Student: The binder covers a patch of loops and helices on bacterial small ribosomal subunit protein bS18, where charged side chains border hydrophobic ones.

The target is: MALKKDKRPKREKRTPVPRNCYFKQTGTKPDYKDVLVLKRFINERGKIIPQKYSGLTAKNQRLLAIEIKKARYMGLLPYTDRHAL

The starting minibinder is: SRIRRMVRRNIENLGIVGELAMESMERLDRDKESLSDEEIRRRLEKINRKMEVFREIVREFREFIRRELAQ

Predicted structure:
């Protein structure tokens, strides 16, 4: 007796890393005051998305990290939900 | 257009930062009777940081307006 094939939700396939940097595409720079933009690069635990998943240039990834840390200091973004060393 | 994007971006950023500052002020107002003066000062410092960001966004937006009107 054949059981009906079960269509399980497929684990989301890893998407290709975006080839174009958001900041290059928009002609903007990472900016700590631009909270909604910065939130695009932070996961649900408050950690900055690694470069291989963000698609940003190395320069803009470094600048993004600086601006996110500024935003955290200014109280605009949460700190990470990480365990202390 | 670029002008429309810049206007929207500035309005959104002011709204977000303003709301965060107001939420912090409201929390302090609720909590103040149970806080020491030093704890209140620390809360005020955090509020002031958000107010500094708000002022910077306003300054940058006024500069943008000034440049657009000069054309």
């Amino acid at each position: 007796m054949a059981l009906k094939k079960d269509k399980r939700p497929k684990r989301e396939k890893r998407t290709p890393v975006p080839r174009n940097c958001y900041f290059k595409q928009t002609g903007t720079k990472p900016d700590y005051k631009d909270v909604l933009v910065l939130k695009r690069f932070i996961n649900e635990r408050g950690k900055i998305i690694p470069q291989k998943y963000s698609g940003l240039t190395a320069k803009n990834q470094r600048l993004l990290a600086i601006e996110i840390k500024k935003a955290r200091y200014m109280g605009l973004l949460p700190y990470t939900d990480r365990h202390a060393l | 257009s670029r002008i429309r994007r810049m206007v929207r971006r500035n309005i959104e950023n002011l709204g977000i930062v303003g709301e965060l500052a107001m939420e912090s002020m409201e929390r302090l107002d609720r909590d103040k009777e149970s806080l020491s003066d030093e704890e209140i000062r620390r809360r005020l410092e955090k509020i002031n940081r958000k107010m500094e960001v708000f002022r910077e966004i306003v300054r940058e937006f006024r500069e943008f307006i000034r440049r657009e009107l000069a054309q």

How do they meet?

Tutor: Binder helix 1 touches target D31, D34, V35, L36 and L76, while helix 2 covers target Y32, K33 and Y73 through L76. All structures and effects here are computed predictions, untested by experiment. Each trial mutates the best binder so far, the parent sequence.

Student: Binder R9 forms salt bridges with target D31 and D34, and binder V17 touches target L76. What would you anticipate from R9->G + V17->M?

Tutor: A large predicted decline, with no reliable placement on the target. Glycine cannot form salt bridges and may loosen the helix, though either mutation could be responsible.

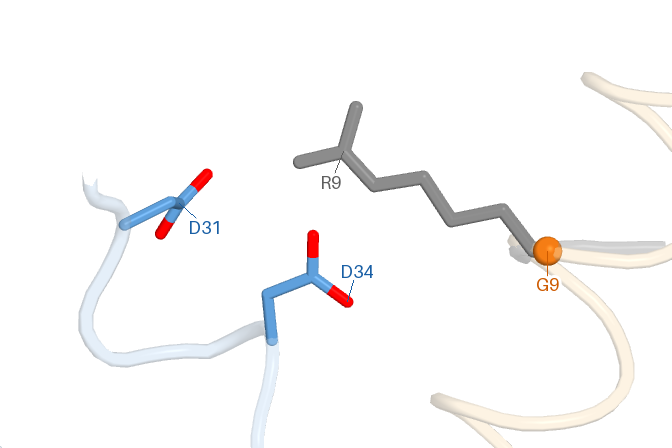
R9->G overlaid on the parent pose, with the old side chain gray, the new residue orange, and target D31 and D34 blue. Each close-up shows one of several predicted models, with close polar atoms joined by dashes; the description keeps to bonds found in a majority of the models.

Student: Binder E60 pairs with target K33 but sits near the like-charged target D31. Is E60->D likely to hurt?

Tutor: Yes, it is predicted to hurt, and the pose becomes uncertain. The shorter aspartate may struggle to reach the lysine.

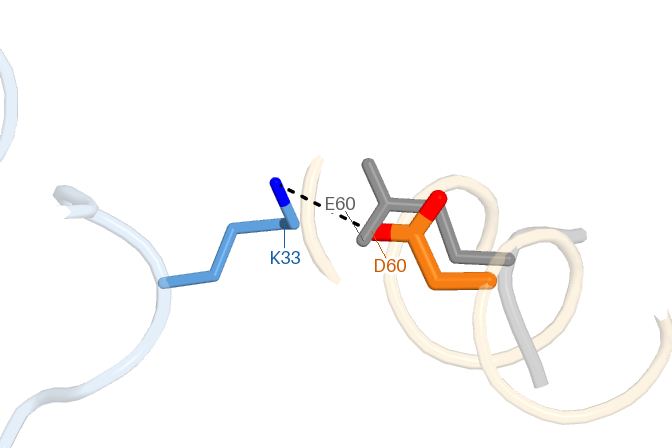
E60->D beside target K33.

Student: Does R9->Y + E60->D, changing both those salt-bridging residues, outperform the parent sequence?

Tutor: No, it underperforms badly in the model and finds no dependable pose. Charge pairing probably suffers on both helices.

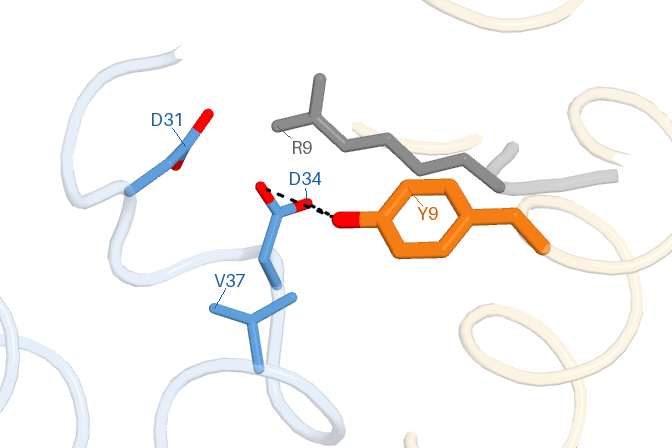
R9->Y near target D31, D34 and V37.

Student: Binder N13 hydrogen-bonds to target D34, binder I16 touches target V35 and L36, and binder R49 hydrogen-bonds to target Y73 while resting against it and M74. Up, down or flat for N13->D + I16->M + R49->W?

Tutor: Predicted binding goes sharply down, leaving the contacts unresolved. The new aspartate may repel target D34, but these mutations aren't separated.

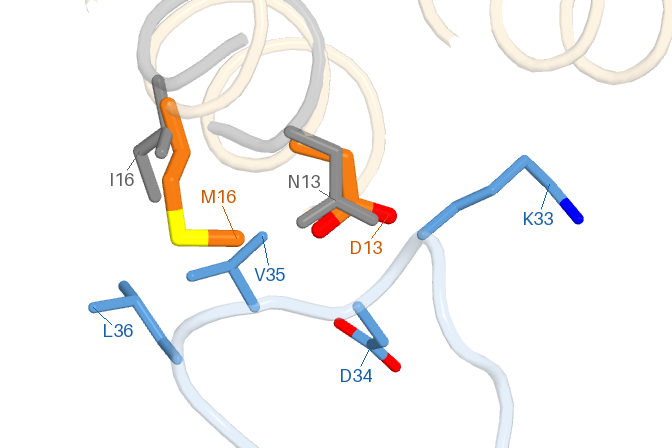
I16->M + N13->D overlaid on the parent pose, near target K33 through L36.

Student: Binder I57 leans on target K33. Any benefit from R49->M + I57->Q, which also replaces the arginine against target Y73?

Tutor: None; it is a predicted liability, without a clear pose. Methionine cannot supply arginine's hydrogen bonds, and polar glutamine may suit the lysine's hydrocarbon stem less well.

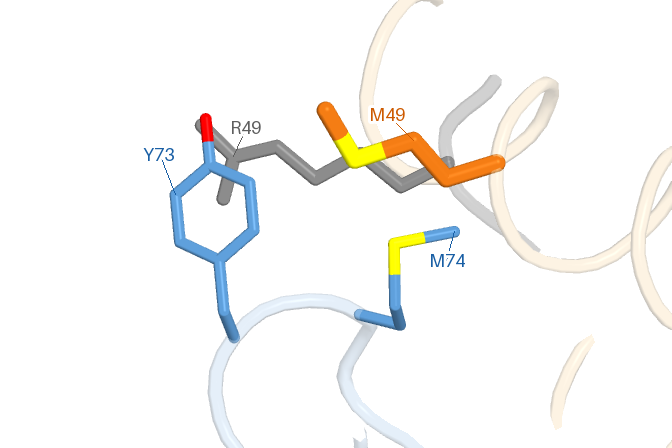
R49->M beside target Y73 and M74.

Student: Binder E12 grazes target L36, while binder V53 nestles among target Y32, K33, M74 and L76. Does E12->D + V53->R enhance affinity?

Tutor: No, predicted affinity is greatly diminished. No trustworthy pose emerges, perhaps because a long, charged arginine fits poorly where valine sits.

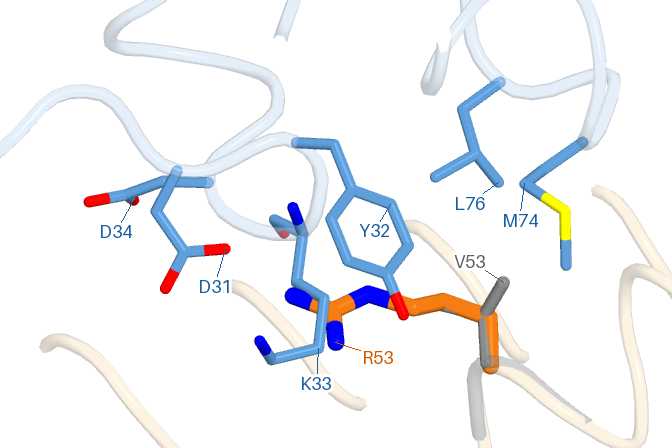
V53->R overlaid on the parent pose, among target Y32, K33, M74 and L76.

Student: What would you expect from R9->Y alone, replacing the partner of target D31 and D34?

Tutor: A predicted decline, with uncertain placement, plausibly from losing the positive charge. It is milder than with E60->D added, suggesting both positions contribute.

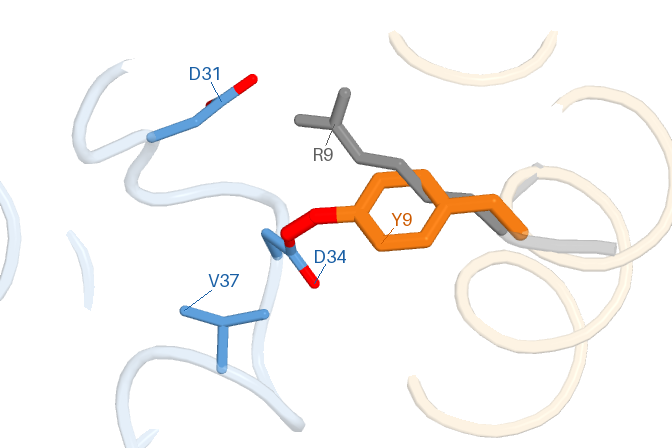
R9->Y alongside target D31, D34 and V37.

Student: Would V53->Y, replacing the valine against target M74 and L76, hurt the interaction?

Tutor: Yes, severely, according to the model. The pose is unreliable, but an aromatic ring is probably too bulky for this spot.

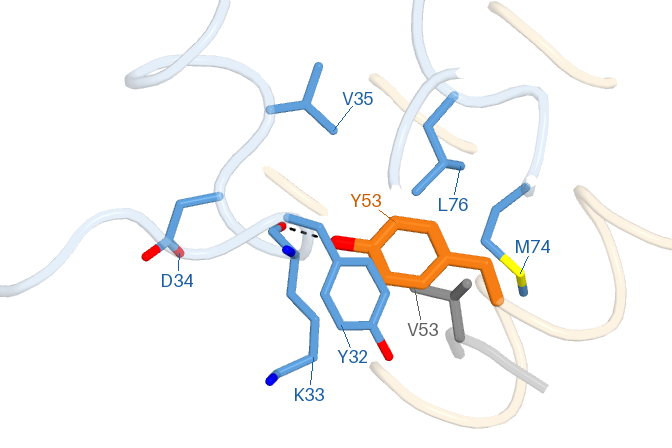
V53->Y among target Y32, K33, M74 and L76.

Student: Binder L20 touches target L76, binder K50 touches target G75, and binder E33 has no steady target contact. Is it correct that L20->Q + E33->D + K50->Y beats the parent sequence?

Tutor: Incorrect; it is predicted to underperform, with no settled pose. Losing hydrophobic cover over target L76 is one possible cause.

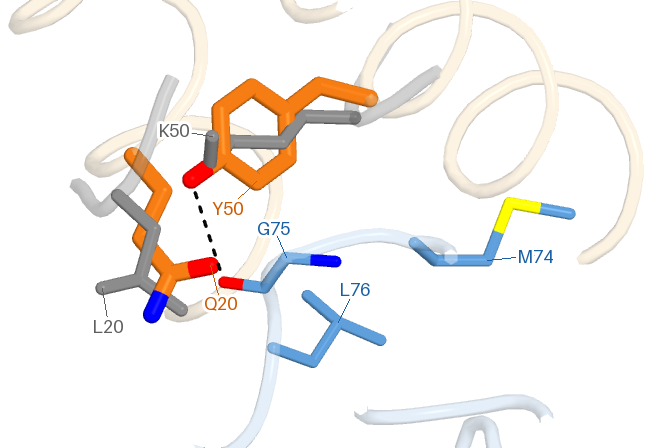
K50->Y + L20->Q near target M74, G75 and L76.

Student: Up, down or flat for R49->I, replacing the arginine that hydrogen-bonds to target Y73?

Tutor: Down, in the prediction. Isoleucine touches target M74 but loses Y73, and binder V53 loses target Y32 and M74. New hydrogen bonds, from binder R9 to target Y22 and binder N13 to the target L36 backbone, apparently cannot compensate.

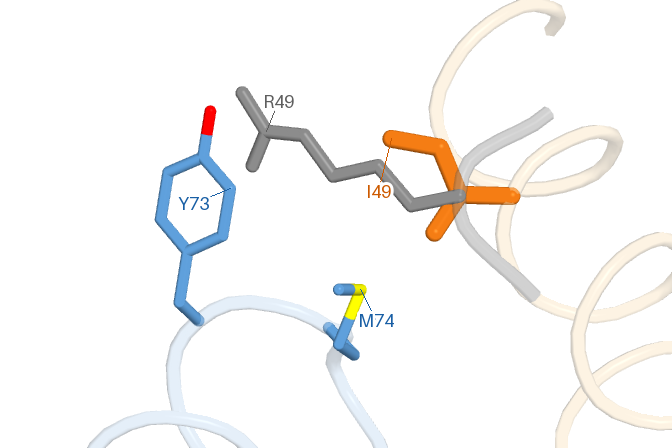
R49->I beside target Y73 and M74.

Student: Any benefit from I16->W + V53->W, enlarging the residues against target V35 and L36 and against target M74 and L76?

Tutor: None; the model sees a major liability and cannot place the binder reliably. The tryptophans may hold the helices away from the surface.

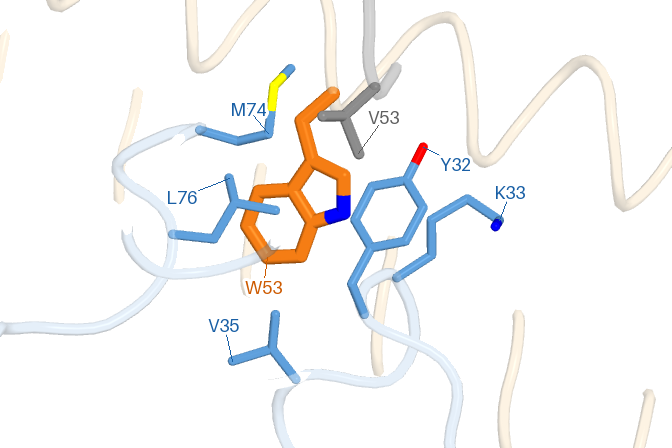
V53->W among target Y32, K33, M74 and L76.

Student: Binder R49 and V53 both touch target M74. Does R49->Y + V53->W enhance affinity?

Tutor: No, computed affinity is much diminished, and the pose is unclear. Crowding and the loss of arginine's hydrogen bonds could both contribute.

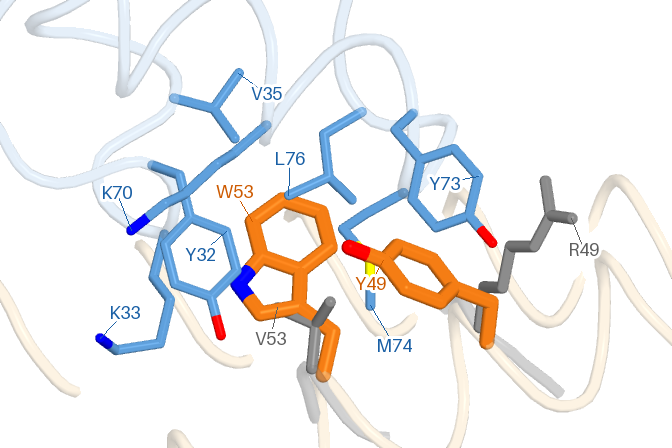
V53->W + R49->Y overlaid on the parent pose, near target Y32, Y73 and M74.

Student: Binder V53 and I57 both rest against target K33. What do you anticipate from V53->Y + I57->E?

Tutor: A steep predicted decline, without a credible pose. V53->Y is similarly damaging alone, and a glutamate near the lysine apparently cannot rescue it.

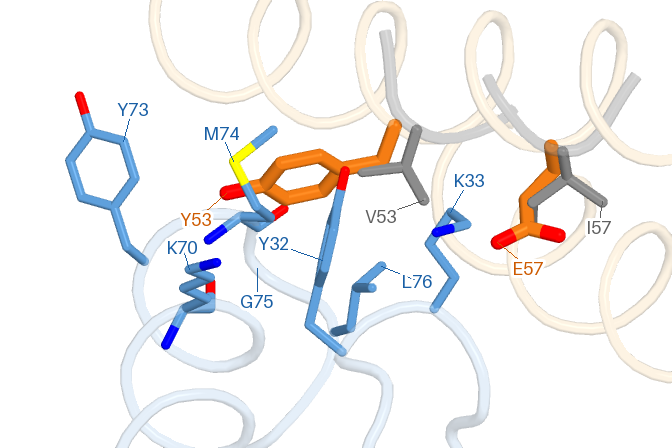
V53->Y + I57->E overlaid on the parent pose, near target Y32, K33 and M74.

Student: Binder A21 makes no lasting target contact. Is A21->I likely to hurt?

Tutor: No, it is predicted to help, and it joins the parent sequence. Isoleucine makes no steady target contact either, so contacts don't explain the gain.

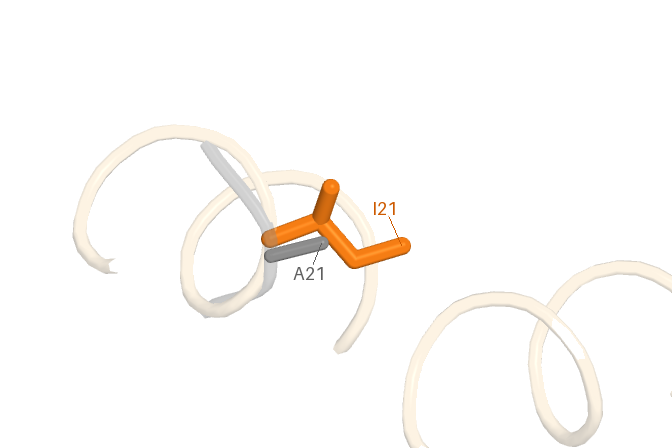
A21->I, with no target residue close enough to draw.

Student: Binder N10 has no steady target partner, binder I16 touches target V35 and L36, and binder K50 touches target G75. Does N10->Y + I16->V + K50->R outperform the new parent sequence?

Tutor: It does in the model, and all three carry forward. Binder V16 keeps its packing, Y10 still lacks a steady partner, and R9 stops packing against target D34. Binder R50 adds a hydrogen bond to the target G75 backbone, which may help, though no trial isolates it.

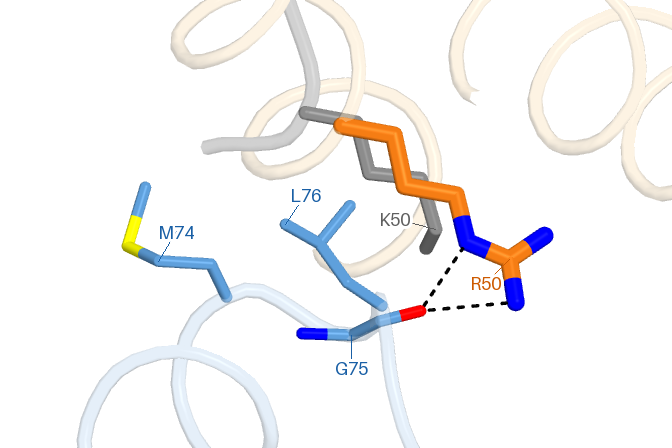
K50->R beside target M74, G75 and L76.

Student: Binder N13 bonds to target D34, binder R49 to the target Y73 backbone, and binder V53 sits against target M74 and L76. Up, down or flat for N13->K + R49->L + V53->M?

Tutor: Far down, as modelled, with no dependable pose. Disrupted hydrogen bonding and crowding are both plausible.

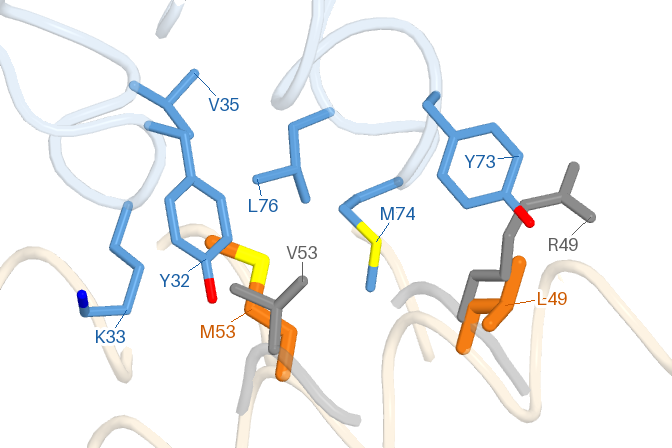
V53->M + R49->L overlaid on the parent pose, near target Y73, M74 and L76.

Student: Any benefit from N13->S alone, shortening that partner of target D34?

Tutor: None; it is a large predicted liability. Yet serine still hydrogen-bonds to target D34 and adds a bond to the target K33 backbone, so the contacts leave this loss unexplained.

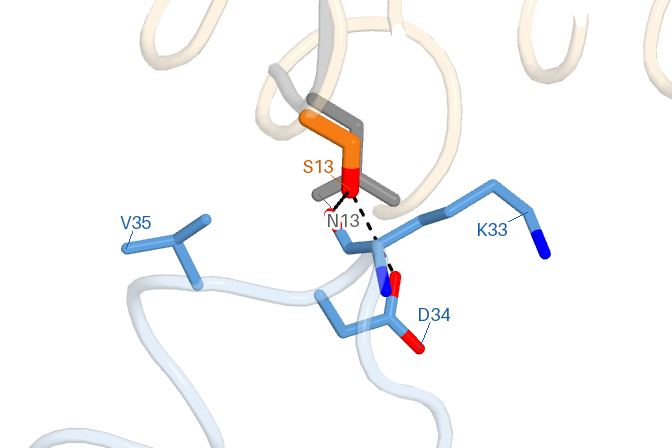
N13->S near target K33, D34 and V35.

Student: Does R49->M alone, replacing the partner of the target Y73 backbone, enhance affinity?

Tutor: No, expected affinity is greatly diminished. Methionine still lies against target Y73 and M74 but loses the hydrogen bond, suggesting that this bond or the positive charge matters beyond packing.

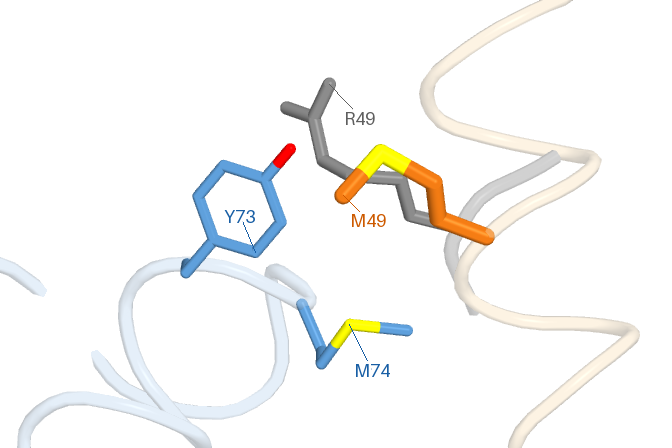
R49->M alongside target Y73 and M74.

Student: Binder K46 only brushes target G75. What would you anticipate from K46->L + R49->K, again changing the arginine against target Y73 and M74?

Tutor: A predicted improvement, and both are kept. Binder L46 still just grazes target G75, while binder K49 preserves the packing, charge and backbone hydrogen bond. That may explain why lysine is tolerated, but not where the gain comes from.

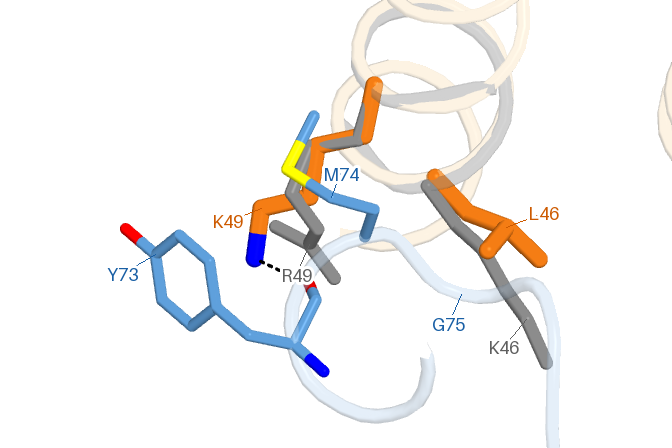
R49->K + K46->L near target Y73, M74 and G75.

Student: Which design is best overall?

Tutor: The one carrying N10->Y + I16->V + A21->I + K46->L + R49->K + K50->R. It is predicted to bind far better than the starting design, with a confidently modelled interface.

Its sequence is: SRIRRMVRRYIENLGVVGELIMESMERLDRDKESLSDEEIRRRLELINKRMEVFREIVREFREFIRRELAQ

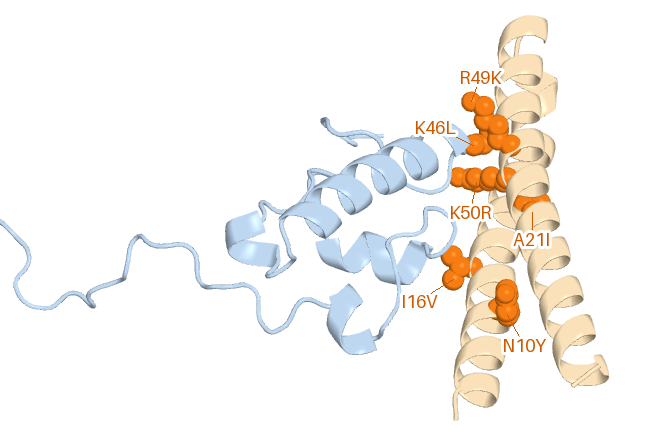
The final complex, with the target pale blue, the binder pale orange and the changed side chains as orange spheres.

Student: So what does this target want from a binder?

Tutor: The predictions favor compact hydrophobic packing bordered by well-placed polar groups. Binder V53 sits among target Y32, K33, M74 and L76. Aliphatic binder residues cover the rest: V16 on target V35 and L36, V17 and L20 on target L76, and I57 on target K33.

Around these, the predictions favor binder R9 and N13 facing target D34, and binder E60 reaching target K33. Positive hydrogen-bond donors suit the target backbone: lysine or arginine at binder position 49 for target Y73, and possibly arginine at binder position 50 for target G75.

In the binder, they argue against large side chains at 53, hydrophobic replacements at 49, losing the charge at 9, and shortening N13 or E60.